Student: The surface this nanobody covers is a patch of helices and loops on a carrier domain-containing protein from an Acidobacteriota bacterium.

The target sequence is: MEDLVPKIQKAFEAAFGIDPETITIDSTPSDIPAWDSMGHVQLASSLERIFGLSFDVEDLMEMEDVKKIVKVVQFKLGKVQRVEVREVELRGPTGPAVGTELTSD

The starting binder is: EVQLQASGGGLVQAGGSLRLSCAASGSVLGIFNAAWYRQSPGKERELVAKSFFGTINYADSVKGRFTISNDAAKNTVDLQMNSLKPEDTAVYYCNALLVVRSGGRKGLEDVWGQGTQVTVSS

Computed backbone of the complex, before any changes:
Amino acid sequence: MEDLVPKIQKAFEAAFGIDPETITIDSTPSDIPAWDSMGHVQLASSLERIFGLSFDVEDLMEMEDVKKIVKVVQFKLGKVQRVEVREVELRGPTGPAVGTELTSD
Amino acid sequence: EVQLQASGGGLVQAGGSLRLSCAASGSVLGIFNAAWYRQSPGKERELVAKSFFGTINYADSVKGRFTISNDAAKNTVDLQMNSLKPEDTAVYYCNALLVVRSGGRKGLEDVWGQGTQVTVSS
């Protein structure tokens, strides 16, 4: 999971209008005045757009600082990757057809 | 529809105490992140206390005198205000992310309560 930070910085810039270079892996709501109740909703929306993801309520409640945002985004991106790998395995030519179940994120 | 209702304001002498309560109502499953703000005449609204992702922060001017607490059973967030000073006179507002249910789905809503007046006389 090399470098999600540049895209996360873009999400903060889009949501809060702040200099993206001020956002680091150690950033928290205590460091960022715009990261209030409404700001959290706006930030989550920007992250969804920039990463092409969809967050549920549990994700939003876990995204308490930039470290946690990285973890949630990594998990959601890894889930998409696992679905794609599983689809390829199910379509392989290796014997009798197994049930086809596709999951999307 | 969901709402926040702030209550508990009033007139109190310096050195006294008040307890403000901010109650969530409607299709509310819980209060996630909450804060208390205040606004004095001619000034901008300022943060007093917040509970954000389990971390509690206070404005320096109220630290040690005010305590924010959550009552999950009642869906309220309270602000206990002790050792009140005339400078604490303001309209107090609560704000929260509410966990809501709409059409069988969960969501988060940013909601503001109406203000409650606190007046501290010397």
């Amino acid at each position: 999971m090399e470098d999600l930070v540049p895209k996360i910085q873009k999400a903060f810039e889009a949501a809060f209008g702040i200099d993206p270079e001020t956002i680091t892996i150690d950033s928290t709501p205590s460091d960022i005045p715009a990261w209030d109740s409404m700001g959290h909703v706006q930030l989550a929306s920007s992250l969804e757009r920039i990463f092409g993801l969809s967050f549920d309520v549990e994700d939003l409640m876990e995204m308490e600082d930039v470290k946690k945002i990285v973890k949630v985004v990594q998990f959601k991106l890894g889930k998409v990757q696992r679905v794609e790998v599983r689809e390829v395995e199910l379509r392989g030519p290796t014997g009798p057809a197994v049930g086809t179940e596709l999951t999307s994120d | 529809e969901v709402q926040l209702q702030a209550s508990g304001g009033g007139l109190v002498q310096a050195g006294g105490s008040l307890r403000l309560s901010c109650a969530a109502s409607g299709s509310v499953l819980g209060i996630f992140n909450a804060a208390w703000y205040r606004q004095s005449p001619g000034k901008e609204r300022e943060l007093v206390a917040k509970s954000f992702f389990g971390t509690i922060n206070y404005a320096d001017s109220v630290k040690g005198r005010f305590t924010i607490s959550n009552d999950a059973a009642k869906n309220t967030v309270d602000l206990q205000m002790n050792s009140l000073k005339p400078e604490d006179t303001a309209v107090y507002y609560c704000n929260a992310l509410l966990v809501v249910r709409s059409g069988g789905r969960k969501g988060l809503e940013d909601v503001w309560g109406q203000g409650t007046q606190v007046t501290v006389s010397s």

What lies where on that patch?

Tutor: Numbering each chain sequentially, with no antibody scheme, the binder's CDR2 lies over target P29, W35 and the loop around E64. CDR1 meets target M61, while CDR3 runs from target S37 and H40 across to V57 and L60. All structures and binding effects here are computed, so however believable, they remain unmeasured predictions.

Student: The first trial combines F52V and F53H in CDR2. True or false: they would cost the binder some predicted binding.

Tutor: True, predicted binding is lost. Binder F52 rests against target P29, W35, D36 and S37, and binder F53 against H40, M61, M63 and E64. With both replaced, no reliable bound arrangement emerges, and we cannot apportion the blame.

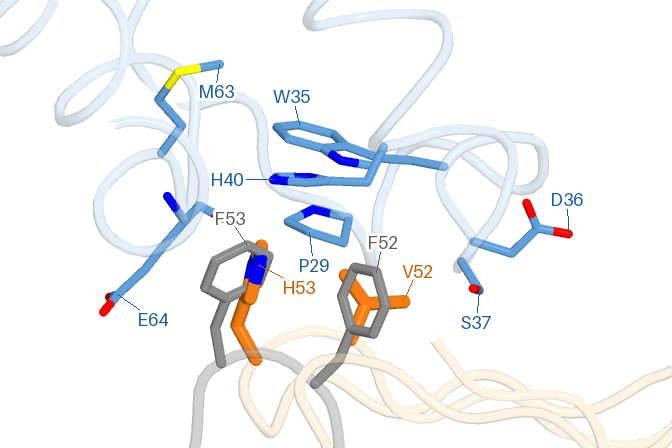
F52V and F53H near target P29, W35, H40 and E64, with old side chains gray, new ones orange and target residues blue. Throughout, dashed lines are the polar contacts of just the one model drawn; the description keeps to bonds found in a majority of the models.

Student: Does the G107V variant, in CDR3, lose predicted affinity?

Tutor: No, it is about preserved. Glycine and valine both only graze target V57, so the added hydrophobic bulk apparently finds nothing to fill. The starting design remains the current lead.

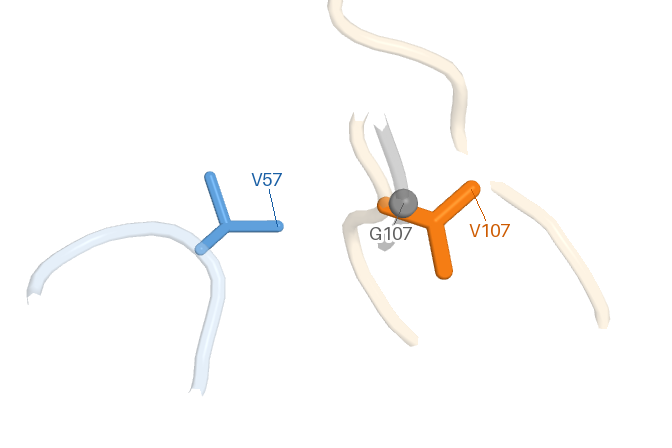
G107V beside target V57.

Student: Is N57D, in CDR2, neutral for predicted binding?

Tutor: No, it's beneficial. The binder's asparagine merely brushes target S30, whereas aspartate forms a hydrogen bond with it. A carboxylate is a strong acceptor for a serine hydroxyl, which probably explains the gain. This becomes the current lead.

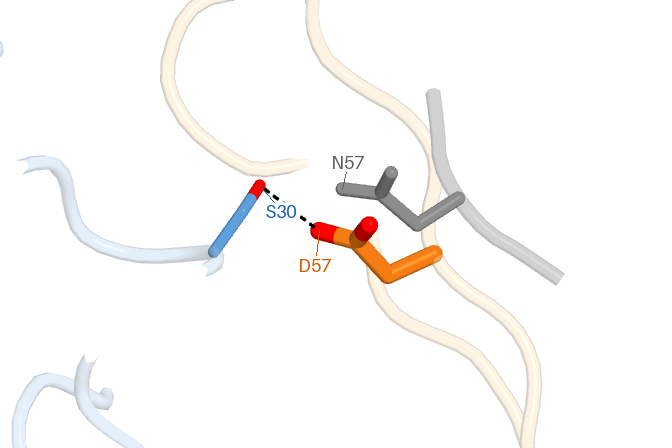
N57D beside target S30.

Student: True or false: K50R, also in CDR2, would weaken modelled binding.

Tutor: False; binding is roughly retained. Lysine donates a hydrogen bond to the backbone of target P29, while arginine only skims P29, S30 and W35. That bond seems dispensable, at least with another positive side chain there. The current lead keeps lysine.

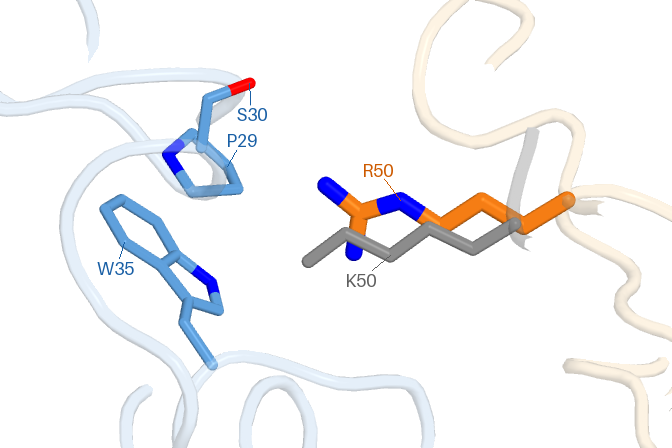
K50R near target P29, S30 and W35.

Student: Does the A96Y variant, in CDR3, lose computed affinity?

Tutor: Yes, affinity is lost. Tyrosine touches target S37 as lightly as alanine does, and neighbouring binder L97 loses its contact with target H40. The large ring may disturb the loop's base without offering anything in return.

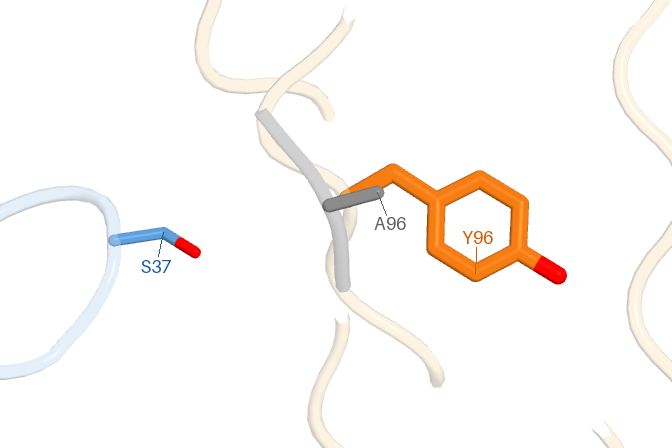
A96Y beside target S37.

Student: Is V99F, further along CDR3, neutral in the predictions?

Tutor: Yes, about neutral. Valine lies against target M61, and phenylalanine against target V57 instead. Binder K106 loses its own contact with V57, while binder A96 gains a backbone hydrogen bond to target S37. It looks like an even trade, and valine stays.

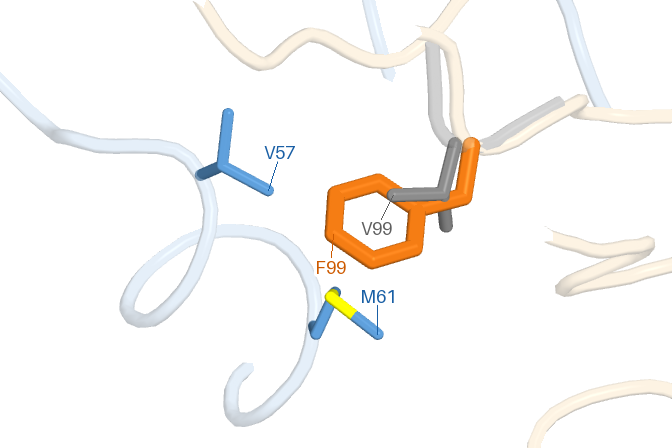
V99F near target V57 and M61.

Student: True or false: F52K would cost the binder some predicted binding.

Tutor: True, and the loss is large. The ring's contacts with target P29, W35, D36 and S37 give way to a complex that cannot be placed with confidence. Although D36 is acidic, a flexible, charged chain is probably a poor substitute for a flat face against proline and tryptophan.

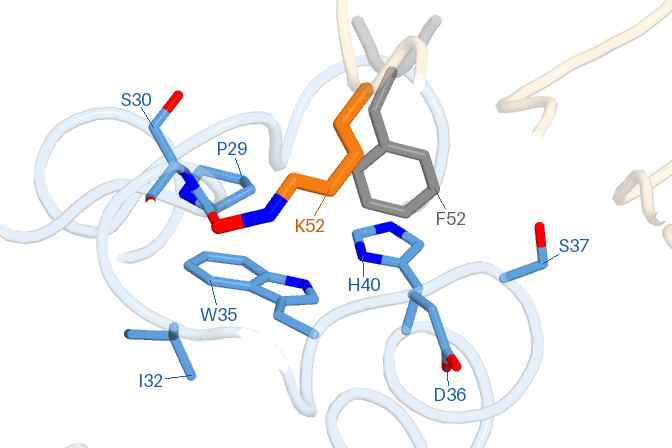
F52K near target P29, W35, D36 and S37.

Student: Does the F32I variant, in CDR1, lose modelled affinity?

Tutor: No, it is essentially preserved. Either side chain sits against target M61, so an aromatic ring seems unnecessary here. Binder A96 and L97 gain backbone hydrogen bonds to target S37, but L97's packing there slips, as do binder F53's on target M63 and binder V99's on M61. The edit is not kept.

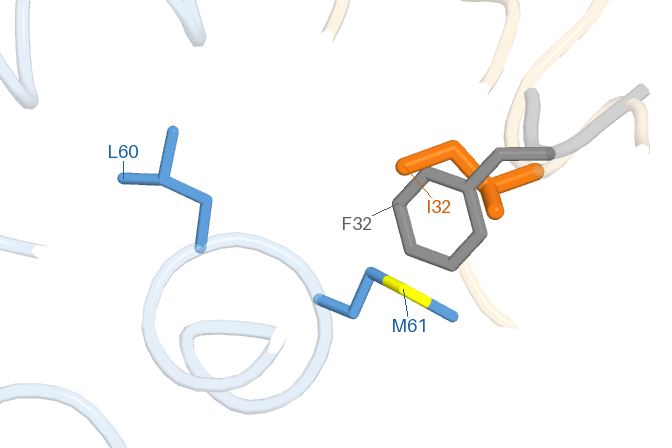
F32I near target L60 and M61.

Student: Is F53L a neutral change as far as predicted binding goes?

Tutor: No, it's strongly detrimental. Phenylalanine spans target H40, M61, M63 and E64, while the leucine variant yields no trustworthy docking. Hydrophobicity alone evidently does not replace this ring, though without a dependable structure the cause stays unclear.

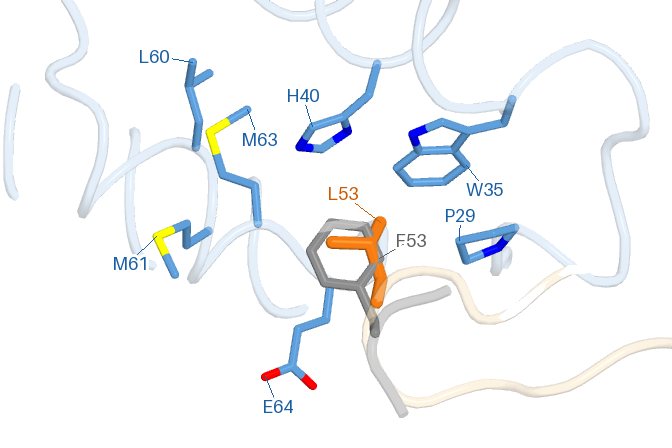
F53L near target H40, M61, M63 and E64.

Student: True or false: F52I would reduce computed binding.

Tutor: True, binding is lost. Isoleucine keeps target P29 and D36 but lets go of W35 and S37, and binder L97 loses its packing against target S37 and H40. Binder N33 now meets S37, and binder K50 hydrogen-bonds to the backbone of target I32 and P33, but these do not compensate. The site seems to prefer a broad ring that reaches W35.

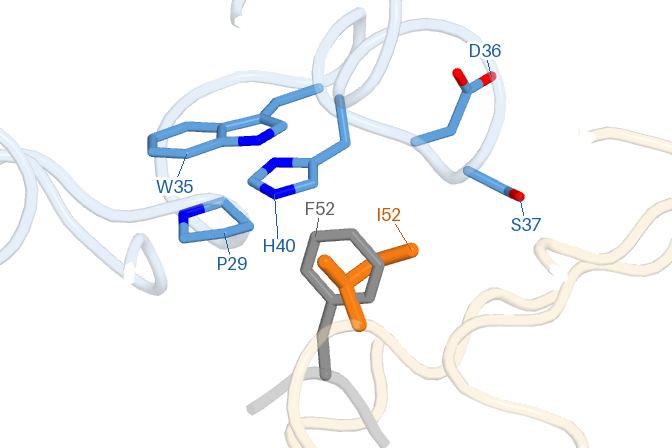
F52I near target P29, W35, D36 and S37.

Student: Does the D57Y variant lose predicted affinity?

Tutor: Yes, it does. The binder's aspartate hydrogen-bonds to target S30, and tyrosine makes no lasting contact with the target. Together with the asparagine result, this suggests the position rewards a short, strong acceptor.

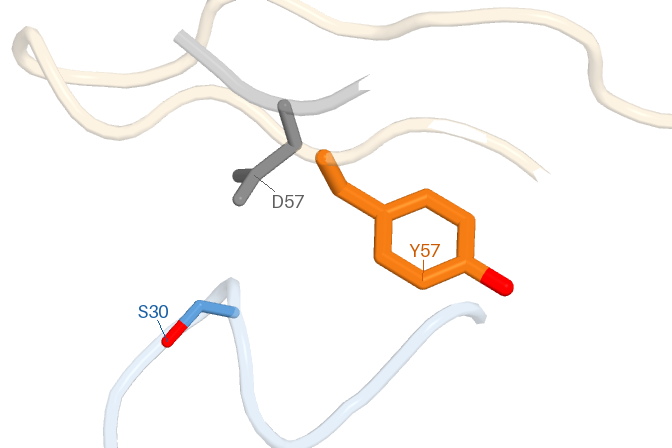
D57Y beside target S30.

Student: Is F53Y neutral for modelled binding?

Tutor: No, it's detrimental. Tyrosine keeps the ring's contacts with target H40, M61, M63 and E64, and adds hydrogen bonds to H40 and the backbone of L60 and M63. The contacts don't explain the loss. Burying a hydroxyl may cost more than those bonds repay.

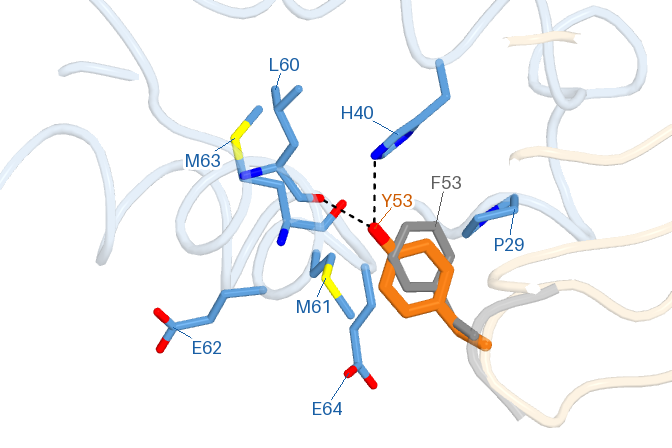
F53Y near target H40, L60, M61, M63 and E64.

Student: True or false: F53V would cost the binder some predicted binding.

Tutor: True, binding drops. Valine holds on to target E64 but loses H40, M61 and M63, while binder L97 trades packing against target S37 for V41. In this version of the binder, the lost coverage may go unreplaced.

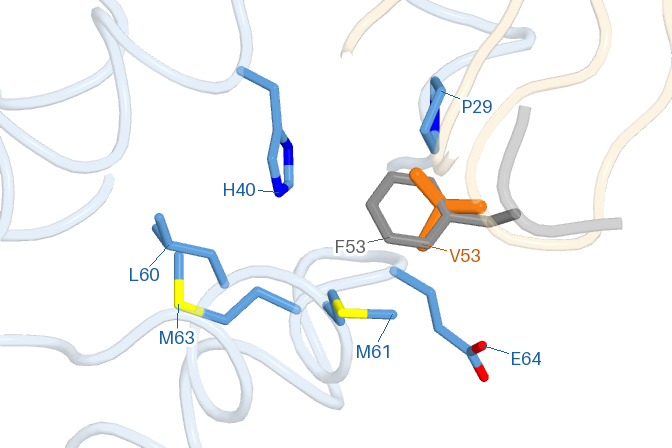
F53V near target H40, M61, M63 and E64.

Student: Does the T55I variant, in CDR2, lose computed affinity?

Tutor: No, it stays about the same. Threonine and isoleucine both sit at the fringe of target S30, where swapping a hydroxyl for more hydrocarbon appears to matter little. Threonine stays.

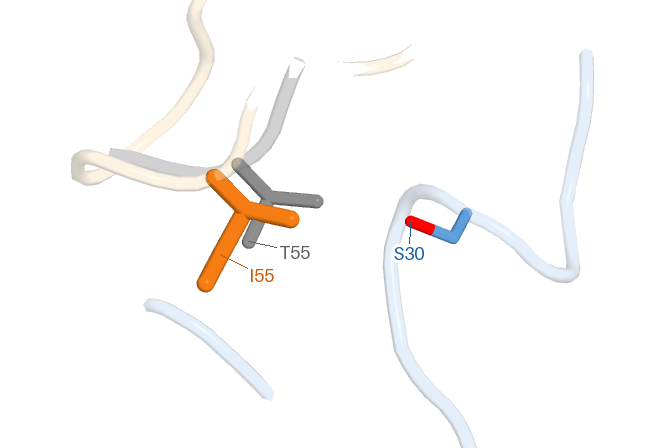
T55I beside target S30.

Student: Is N33I, in CDR1, neutral as far as predicted binding goes?

Tutor: No, it's beneficial. Asparagine has no persistent contact, whereas isoleucine nestles against target S37 and H40. Binder A96 and L97 gain backbone hydrogen bonds to S37, and binder F53 reaches target E62, though binder F52 leaves S37. Those backbone bonds also appear with the neutral F32I, so the new nonpolar packing is the likelier cause. The current lead now carries N57D and N33I.

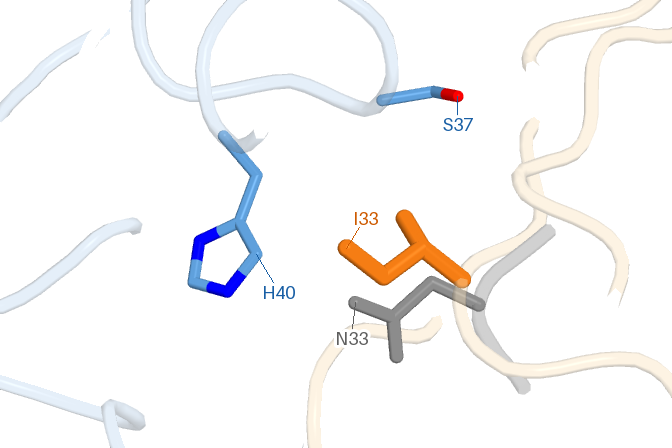
N33I near target S37 and H40.

Student: True or false: T55K would weaken modelled binding.

Tutor: False; binding is about retained. Threonine's faint contact with target S30 disappears, and lysine finds no regular partner. Binder position 55 looks tolerant, and the current lead is unchanged.

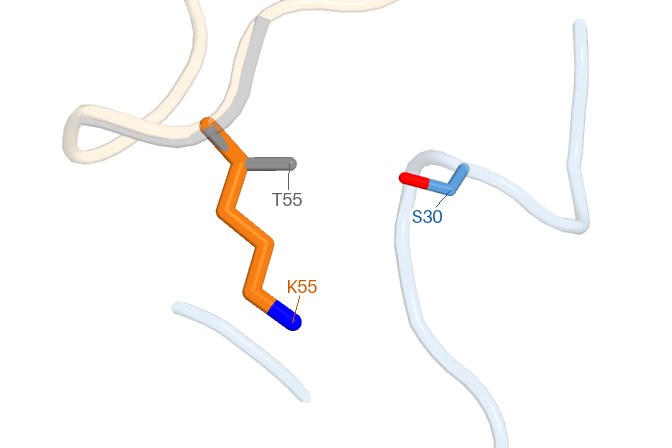
T55K beside target S30.

Student: Does the N95G variant, at the base of CDR3, lose predicted affinity?

Tutor: Yes, a great deal. Both residues are only in glancing contact with target S37, but with glycine the backbone hydrogen bonds from binder A96 and L97 to S37 vanish. New packing between binder K50 and target D36 does not make up for it. Asparagine may support the loop's shape, which flexible glycine would loosen.

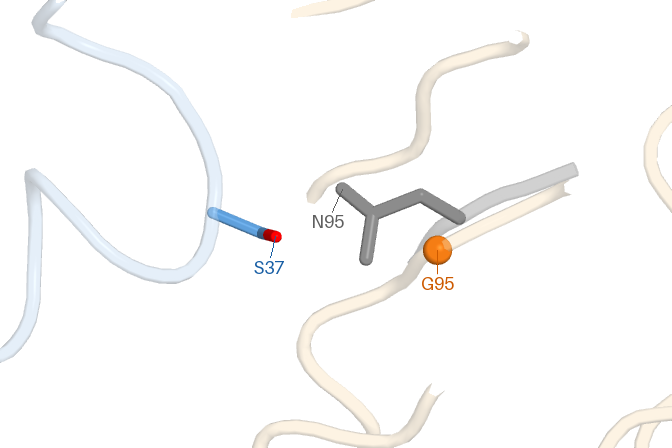
N95G beside target S37.

Student: Are F53G in CDR2 and G103Y in CDR3, made together, neutral for predicted binding?

Tutor: No, the pair is beneficial and becomes the current lead. Binder F53 lies along target M61, E62, M63 and E64, while glycine only grazes E64. Binder position 103 has no consistent contact as either glycine or tyrosine. These contacts don't explain the gain, and neither edit is tested alone. In the resulting model binder F52 reaches target H40 and E64, so removing its neighbour's side chain may let it settle differently.

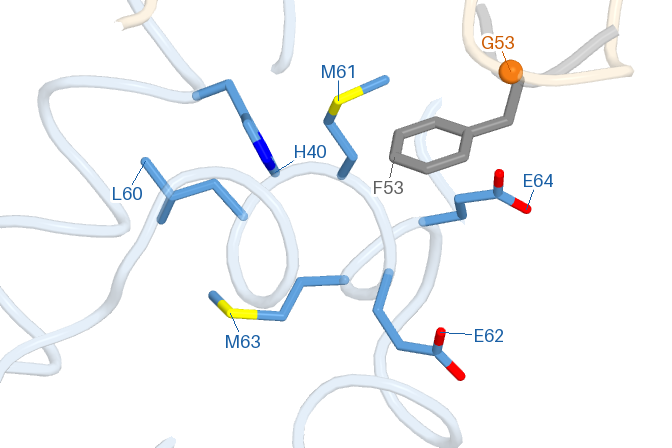
F53G near target H40, M61, E62, M63 and E64.

Student: Which design comes out best overall?

Tutor: That one, carrying N33I, F53G, N57D and G103Y. It is predicted to bind far better than the start, with a confidently modelled interface.

Its sequence is: EVQLQASGGGLVQAGGSLRLSCAASGSVLGIFIAAWYRQSPGKERELVAKSFGGTIDYADSVKGRFTISNDAAKNTVDLQMNSLKPEDTAVYYCNALLVVRSYGRKGLEDVWGQGTQVTVSS

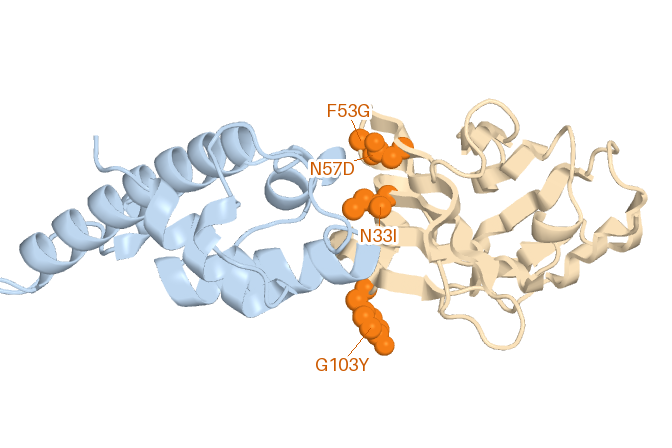
The whole final complex, with the target pale blue, the binder pale orange and side chains that differ from the start as orange spheres.

Student: So what does this target want from a binder?

Tutor: The predictions favor a broad aromatic side chain at binder 52 against target P29 and W35, a branched hydrophobic one at binder 33 against target S37 and H40, and aspartate at binder 57 to accept a hydrogen bond from target S30. They also favor keeping binder N95 and a small residue at 96, where the CDR3 backbone and binder D110 hydrogen-bond to target S37.

Hydrophobic binder residues 32, 97, 99 and 108 cover target V41, V57, L60 and M61. Binder K106 forms a salt bridge with target E58, and the binder's framework Y37 hydrogen-bonds to target D36. Of these, only 32 and 99 are varied, and each accepts another hydrophobic side chain. Binder 50, 55 and 107 also tolerate the edits tried.

The predictions argue against lysine or isoleucine at binder 52, tyrosine at 57 or 96, and glycine at 95. At binder 53, leucine, valine and tyrosine all fall short of phenylalanine, and glycine is favored only as tested, alongside Y103 in a binder that already carries I33 and D57.